User: The target is a bacterial calcium-binding protein, or one domain of it: MGMLGKAELEAMIDEATVDAYNEDEQLTGLLTMLQENLDVPFTTAVLGVEVTVRGVDLTPGGQIVALCSRGSIRQSIEILELPLPTPAPEGAEWIDAYRHWAG

The starting antibody Fv is: VH: QVQLVQSGAEVKKPGSSVKVSCKASGGSFIIYPLSWVRQAPGQGLEYLGWIKAIFDRTKYNEKFKGRVTITADKSTSTAYMELSSLRSEDTAVYYCARLLGTGPYSPRRFAYWGQGTMVTVSS VL: DVVMTQSPLSLPVTLGQPASISCRSSQSLDDGSGNTRFYWFQQRPGQSPRRLIYKVSNRDSGVPDRFSGSGSGTDFTLKISRVEAEDVGVYYCMQRLQGLYTFGQGTKLEIK

Predicted complex (target, then binder):
């Protein structure tokens, strides 16, 4: 969190959700910002295993997930649970905004 | 309404530097990357780099590494692009642009381009 | 670096006839979710460019429905179903995978 304060995160959320009338529409707005701004592909380690994040998507249950792969294996991981590499990919500030919105 | 307004045309000698400004009005210039793109006469678009003003973080096209510097002043919502060691082939119209803005629930869904700044490098 | 290659580079068209512009990327732009970071821009004579299409096939506000975009992977197409005089200009594709933006060379559309 260290670089962004509450006011900055709320400004990002406001930008993402201006035309949204409910939580589902707000979530779609935040998903859109992640899809547009998060720099993919990038690699990260999950429990010591290197995976490639290729994009983000929304589950039917309303979770934003990272689309991960390793070779031919594909798996979705909730974006808020995804370990990020150092340095973080460009656009990762939108993960922080999503975390703030979700509470 | 969101606008990107650039500084006026410049005539420069080879070996000098130019600094072009881009003022954003009515919009969230700080949140989105602000890009710089140039176009030599009769030629296509060439990407220079971007700045995310919220982090004061930049990324440059490697072709221009060491010659281009992009900065921003958050208090005035103004970005600057400086190109040094000018050559005649740097003669171009220089644009600032917000190239992103997508999706039905994303505010400012439109891309915006400045009006362009003609930079002429001649002896 | 991702290279974007447009074809044709020059496109003379009779008014009212269809036009088609191809753009090929040197790498797949697929992200596995269908949210492909591929865009079309139009530059009319003497004007700044404007975005026509975002995410392959979505028209920006105010873009006539005679413009359509399609494609996936490495191959993308912009179509104009019936060319009008106001469509004269140069059309650029752009991608933004891997943190930098690259444009195609441009396709100059002219009326015969």
């Amino acid at each position: 969190m260290g670089m962004l304060g509450k006011a900055e995160l709320e400004a990002m959320i406001d930008e993402a959700t201006v035309d949204a009338y409910n939580e589902d529409e707000q979530l779609t707005g935040l998903l859109t910002m992640l899809q547009e701004n998060l720099d993919v592909p990038f690699t990260t380690a999950v429990l010591g295993v290197e995976v490639t994040v290729r994009g983000v998507d929304l589950t039917p249950g309303g979770q934003i997930v990272a689309l991960c792969s390793r070779g031919s294996i594909r798996q979705s991981i909730e974006i808020l649970e995804l370990p990020l590499p150092t340095p973080a990919p460009e656009g990762a500030e939108w993960i922080d905004a999503y975390r703030h919105w979700a509470g | 309404q969101v606008q990107l307004v650039q500084s006026g045309a410049e005539v420069k000698k080879p070996g000098s530097s130019v600094k072009v400004s881009c003022k954003a009005s009515g919009g969230s210039f700080i949140i989105y990357p602000l890009s710089w793109v140039r176009q030599a006469p009769g030629q296509g678009l060439e990407y220079l780099g971007w700045i995310k003003a919220i982090f004061d973080r930049t990324k440059y096209n490697e072709k221009f590494k060491g010659r281009v510097t992009i900065t921003a002043d958050k208090s005035t919502s103004t970005a600057y692009m400086e190109l040094s060691s000018l050559r005649s082939e740097d003669t171009a119209v220089y644009y600032c642009a917000r190239l992103l803005g997508t999706g039905p629930y994303s505010p400012r869904r439109f891309a915006y381009w400045g009006q362009g700044t003609m930079v002429t490098v001649s002896s | 670096d991702v290279v974007m290659t447009q074809s044709p580079l020059s496109l003379p068209v009779t008014l009212g006839q269809p036009a088609s512009i191809s753009c090929r990327s040197s790498q797949s732009l697929d992200d596995g979710s269908g949210n492909t970071r591929f865009y079309w821009f139009q530059q009319r004579p003497g004007q700044s460019p404007r975005r026509l299409i975002y995410k392959v096939s979505n028209r920006d506000s105010g873009v006539p429905d005679r413009f359509s975009g399609s494609g996936s992977g490495t191959d993308f197409t912009l179509k104009i179903s019936r060319v009008e005089a106001e469509d004269v200009g140069v059309y650029y594709c752009m991608q933004r995978l891997q943190g930098l933006y690259t444009f195609g060379q441009g396709t100059k559309l002219e009326i015969k």

Reply: Every structure and binding outcome here is a computational prediction, and none comes from an assay.

User: With each chain numbered sequentially, the first trial makes heavy-chain (HC) replacements K52T and R57I. What happens?

Reply: The variant is predicted to bind far worse, so the starting design remains the running best. HC K52 and HC R57 each form salt bridges with target E90 and E93, which neutral threonine and isoleucine cannot do. Losing that attraction is a likely cause, but the variant has no reliable placement on the target to confirm it.

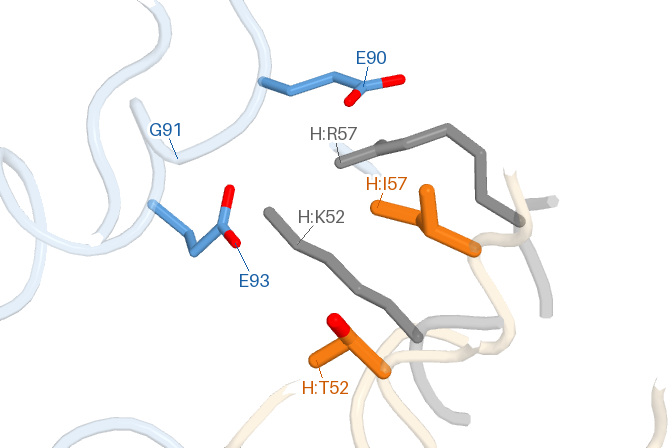
HC K52T and R57I, with old side chains in gray, new ones in orange, and target E90, G91 and E93 in blue. Only one of the repeated predictions is pictured each time, with dashes for its possible hydrogen bonds; the discussion ignores those that don't recur across predictions.

User: What about HC G103L with the light-chain (LC) replacement G32E?

Reply: Computed binding goes up sharply, and this becomes the running best. HC G103 only grazes target T32, whereas leucine packs against helical target residues A16 and G29. LC E32 turns a glancing contact into salt bridges with target R54 and R74. Added nonpolar packing and complementary charge plausibly outweigh the hydrogen bonds lost at LC Y39 and LC G99, though neither replacement can be credited alone.

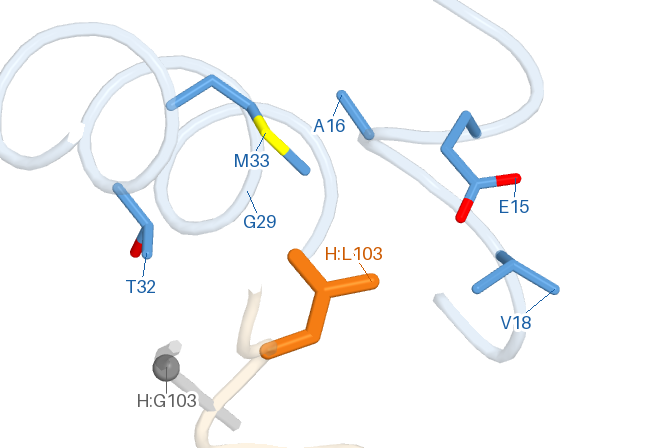
HC G103L among target A16, G29, T32 and M33.

User: Building on that, how does LC R37F fare?

Reply: Predicted binding is about the same, and arginine stays. It hydrogen-bonds to the backbone of target Q35 and L38 and pairs with target D39; phenylalanine merely brushes target Q35 and V40. New contacts from LC E32 to the target R54 backbone and from LC S33 to target D57 may compensate.

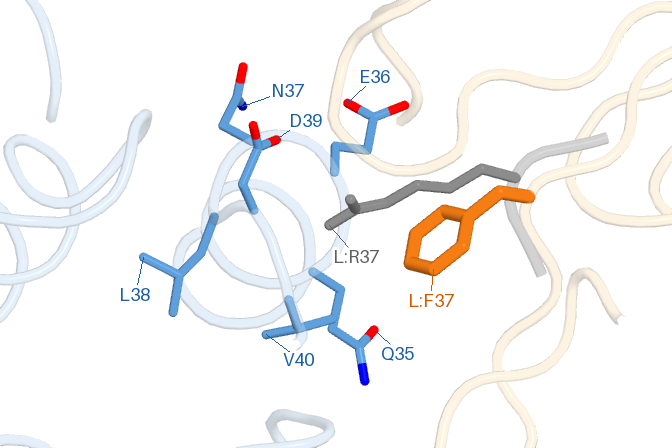
LC R37F beside target Q35, L38, D39 and V40.

User: And HC P33Y together with HC F110L?

Reply: The modelled interaction hardly changes, so neither is kept. Where proline skims target N37, tyrosine rests against target E90 and hydrogen-bonds to it. However, HC L110 gives up the phenylalanine's contact with target V18, and HC Y32 loses its packing against target E15 and M33. Gains and losses may cancel.

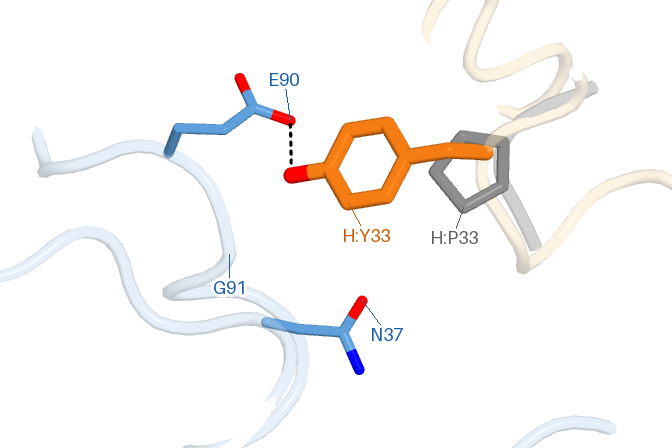
HC P33Y near target N37, E90 and G91.

User: What do LC Y39R and LC Q98K do?

Reply: They are predicted to impair binding severely and are dropped. In the running best, LC Y39 has no lasting target contact, while LC Q98 hydrogen-bonds to the backbone of target V40. The variant cannot be placed with confidence, so contacts do not reveal which added positive charge, if either, is responsible.

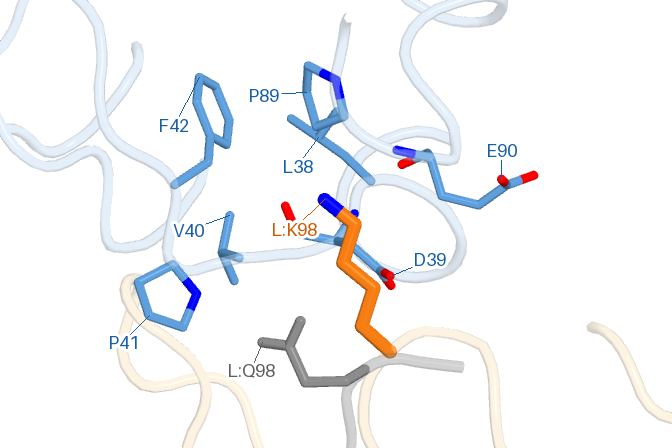
LC Q98K, laid onto the earlier design's pose, near target D39, V40 and P41.

User: How about HC S106D with LC N35S?

Reply: This pair is computed to be strongly unfavorable, and the running best stands. HC S106 hydrogen-bonds to target D19, and aspartate instead sets a negative charge beside that acid. LC S35 trades the asparagine's packing against target Q35 for a hydrogen bond. Repulsion is a plausible cause, especially as nearby HC Y105 and HC R108 also lose contacts, but the trial does not isolate it.

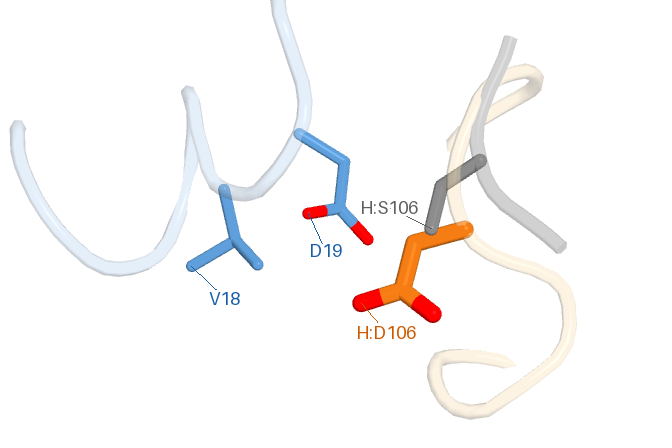
HC S106D next to target V18 and D19.

User: What if the same position takes HC S106R, alongside LC D31T?

Reply: Computed binding goes down steeply, so both are discarded. Arginine replaces the serine's bond with one to the target D19 backbone, lies against target Y21 and forms a salt bridge with target E25. LC D31T removes only faint contacts. These changes do not readily explain the drop, although HC L103, Y105 and R108 all lose some packing, suggesting that the bulky residue disturbs its loop.

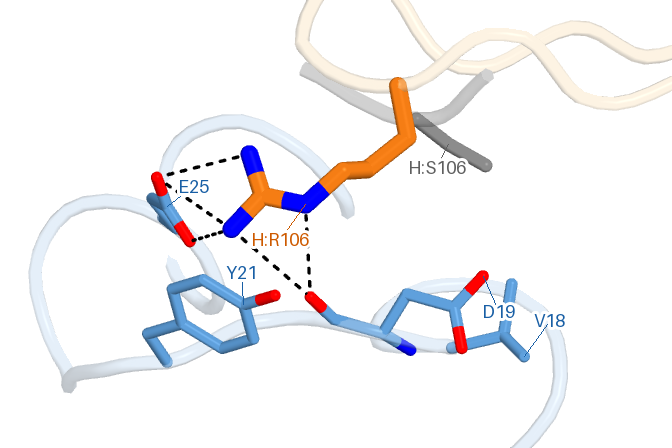
HC S106R with target D19, Y21 and E25.

User: What comes of HC S28I plus HC I54L?

Reply: Predicted binding stays level, and neither is carried forward. HC position 28 only grazes target E15 with either side chain. At HC position 54, packing shifts from target L4 to target E8, apparently an even exchange.

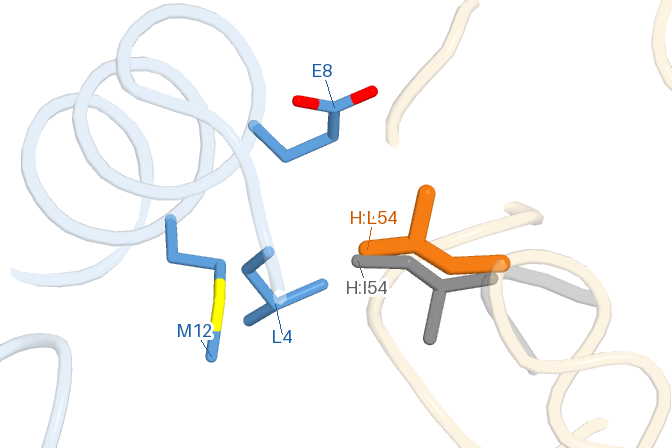
HC I54L near target L4, E8 and M12.

User: And HC I31V with HC T102S?

Reply: The design is predicted to bind better and becomes the running best. Valine keeps the isoleucine's packing against target M12, E15 and W94, giving up target A11. Serine, like threonine, only skims target T32 and E36. Elsewhere, HC K52 gains packing against target E90, and HC L103 against target T32. The smaller side chains may let the loops settle closer, though their separate effects are unknown.

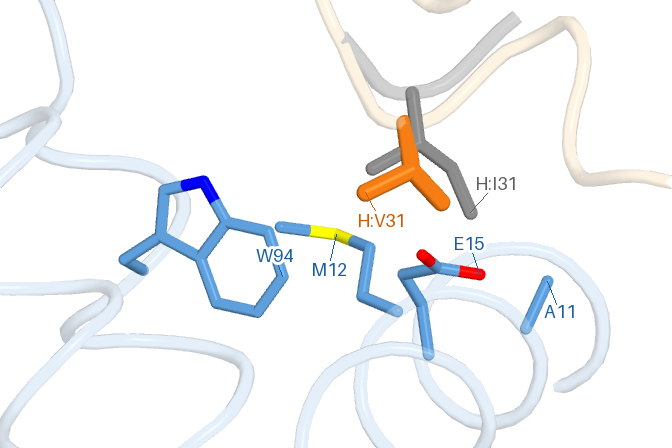
HC I31V beside target A11, M12, E15 and W94.

User: How do HC R57Y and HC L103V compare with that?

Reply: The modelled interaction gets much weaker, and neither is retained. Tyrosine loses the arginine's salt bridges to target E90 and E93. Leucine nestles against target A16, G29, T32 and M33, whereas the shorter valine scarcely reaches the surface. HC P104 and HC Y105 lose packing too. Both lost charge and lost reach could contribute.

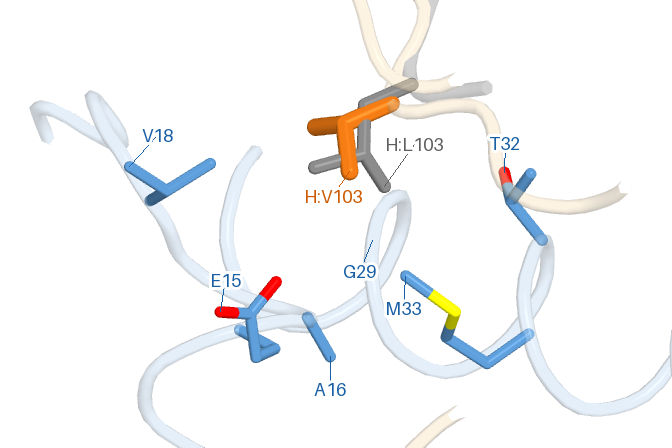
HC L103V among target A16, G29, T32 and M33.

User: What does HC K52D do on its own?

Reply: It is predicted to impair binding greatly, so lysine stays. Its salt bridges with target E90 and E93 give way to a negative charge near target E93, and HC R57 also loses its bridge to target E90. As a lone replacement, this supports the inference that the acidic patch favors a positive partner here.

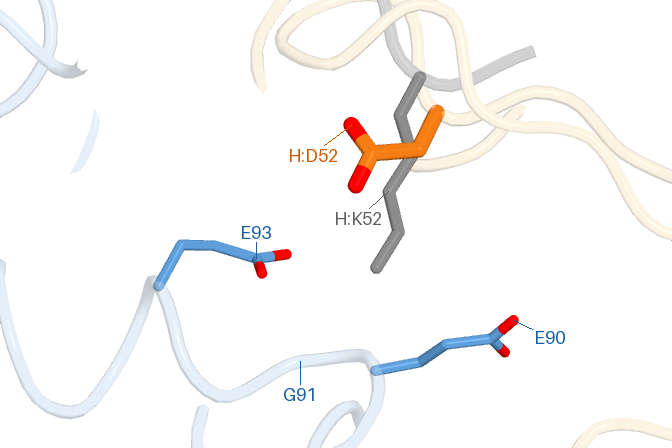
HC K52D facing target E90, G91 and E93.

User: What about LC G99N?

Reply: Computed binding is essentially unchanged, and glycine remains. Glycine brushes target D39, and asparagine adds only light touches on target N37 and E90. A new hydrogen bond from the LC Q98 backbone to target D39 brings no evident net benefit.

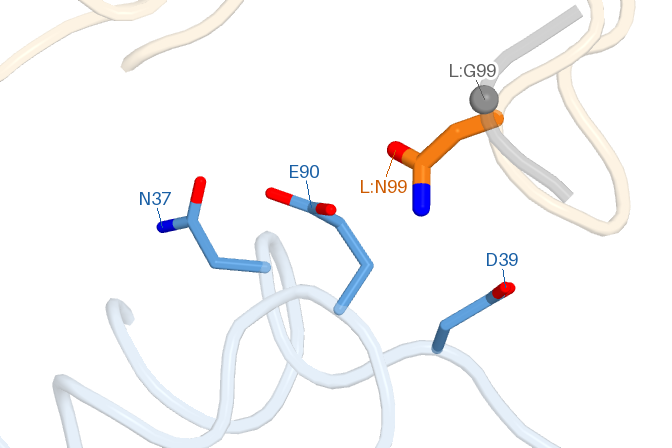
LC G99N near target N37, D39 and E90.

User: How does HC F55L fare?

Reply: The modelled interaction gets stronger, making this the running best. Phenylalanine lies against target M1, G2, L4 and E93; leucine keeps only target L4 and E93, and HC I54 loses its packing against target L4. The contacts do not explain the gain, though a smaller nonpolar side chain may fit more easily.

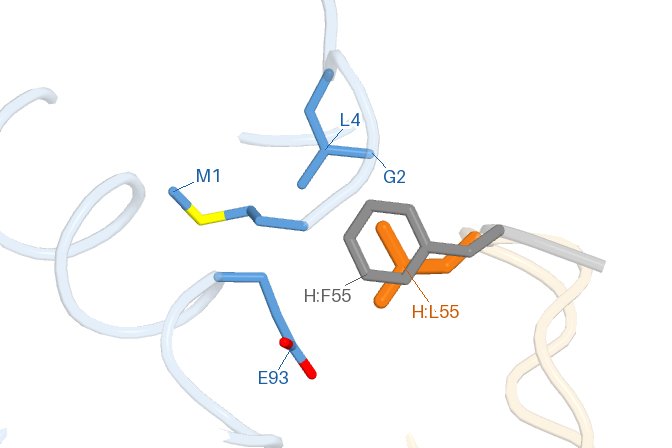
HC F55L beside target M1, G2, L4 and E93.

User: What happens with HC G101R and HC R108G?

Reply: The variant is predicted to bind much worse and is set aside. HC R101 gains a salt bridge with target E15 but loses the glycine's backbone hydrogen bond to target E36. Removing HC R108 costs a salt bridge with target D19 and packing against target V18, which HC F110 also leaves. Net charge is unchanged, so arginine placement or loop shape probably matters.

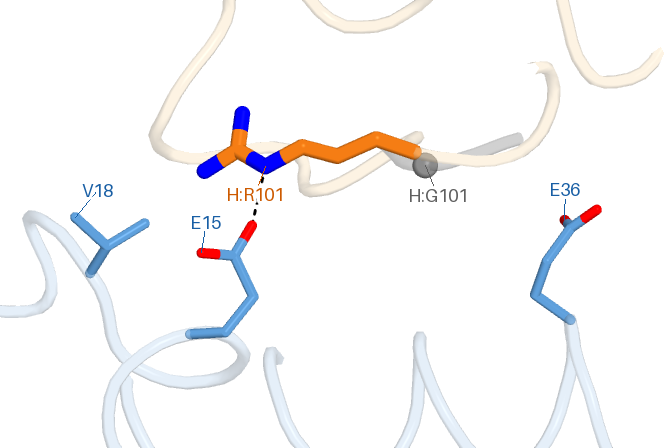
HC G101R with target E15, V18 and E36.

User: And HC Y105N with LC S33T?

Reply: Predicted binding barely moves, and the running best is unchanged. Tyrosine hydrogen-bonds to the target A16 backbone and covers target D19, A20, E25, T28 and G29, while asparagine just grazes target D19 and E25. LC position 33 stays in light contact either way. A new salt bridge from HC K74 to target E8 and packing of HC L103 against target M33 may offset the loss.

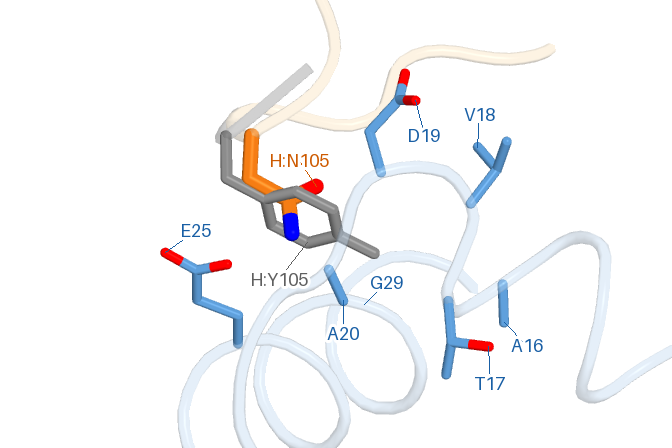
HC Y105N near target A16, D19, A20, E25 and G29.

User: Which design is best overall?

Reply: The one carrying HC I31V, F55L, T102S and G103L with LC G32E. It is predicted to bind far better than the start, with a confidently modelled interface.

Its sequence is: VH: QVQLVQSGAEVKKPGSSVKVSCKASGGSFIVYPLSWVRQAPGQGLEYLGWIKAILDRTKYNEKFKGRVTITADKSTSTAYMELSSLRSEDTAVYYCARLLGSLPYSPRRFAYWGQGTMVTVSS VL: DVVMTQSPLSLPVTLGQPASISCRSSQSLDDESGNTRFYWFQQRPGQSPRRLIYKVSNRDSGVPDRFSGSGSGTDFTLKISRVEAEDVGVYYCMQRLQGLYTFGQGTKLEIK

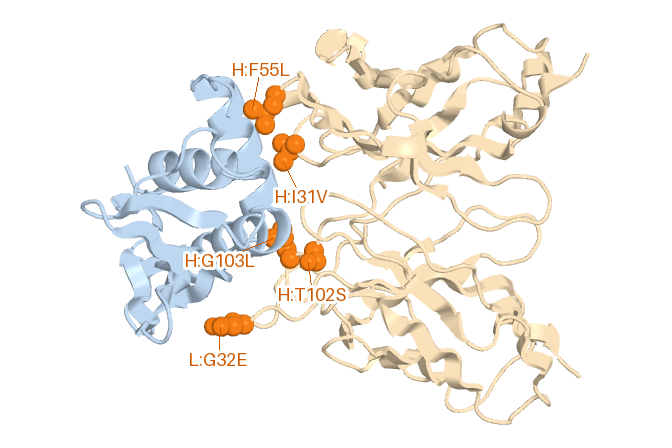
The whole final complex, with the target pale blue, the binder pale orange and side chains that differ from the start as orange spheres.

User: What does this target want from a binder?

Reply: The predictions favor charges matched to each patch: positive HC K52 and HC R57 against target E90 and E93, positive HC R108 against target D19, and negative LC E32 against target R54 and R74. Small, neutral HC S106 supplies a hydrogen bond to target D19.

They also favor nonpolar side chains of suitable length. HC L103 reaches target A16, G29 and T32, while compact HC V31 suits target M12 and W94, and HC L55 suits target L4. Hydrogen bonds from the HC G101 backbone, LC R96 and LC Q98 hold target E36 and V40. HC Y105 and LC R37 look replaceable despite their extensive contacts.

The predictions argue against acids at HC 52 or 106, arginine at HC 106, stripping the positive charges from HC 52 and 57, shortening HC L103, moving arginine from HC 108 to HC 101, and combining LC Y39R with LC Q98K. Most of these lessons come from paired replacements; the preferences for lysine over aspartate at HC 52 and leucine over phenylalanine at HC 55 have the most direct support.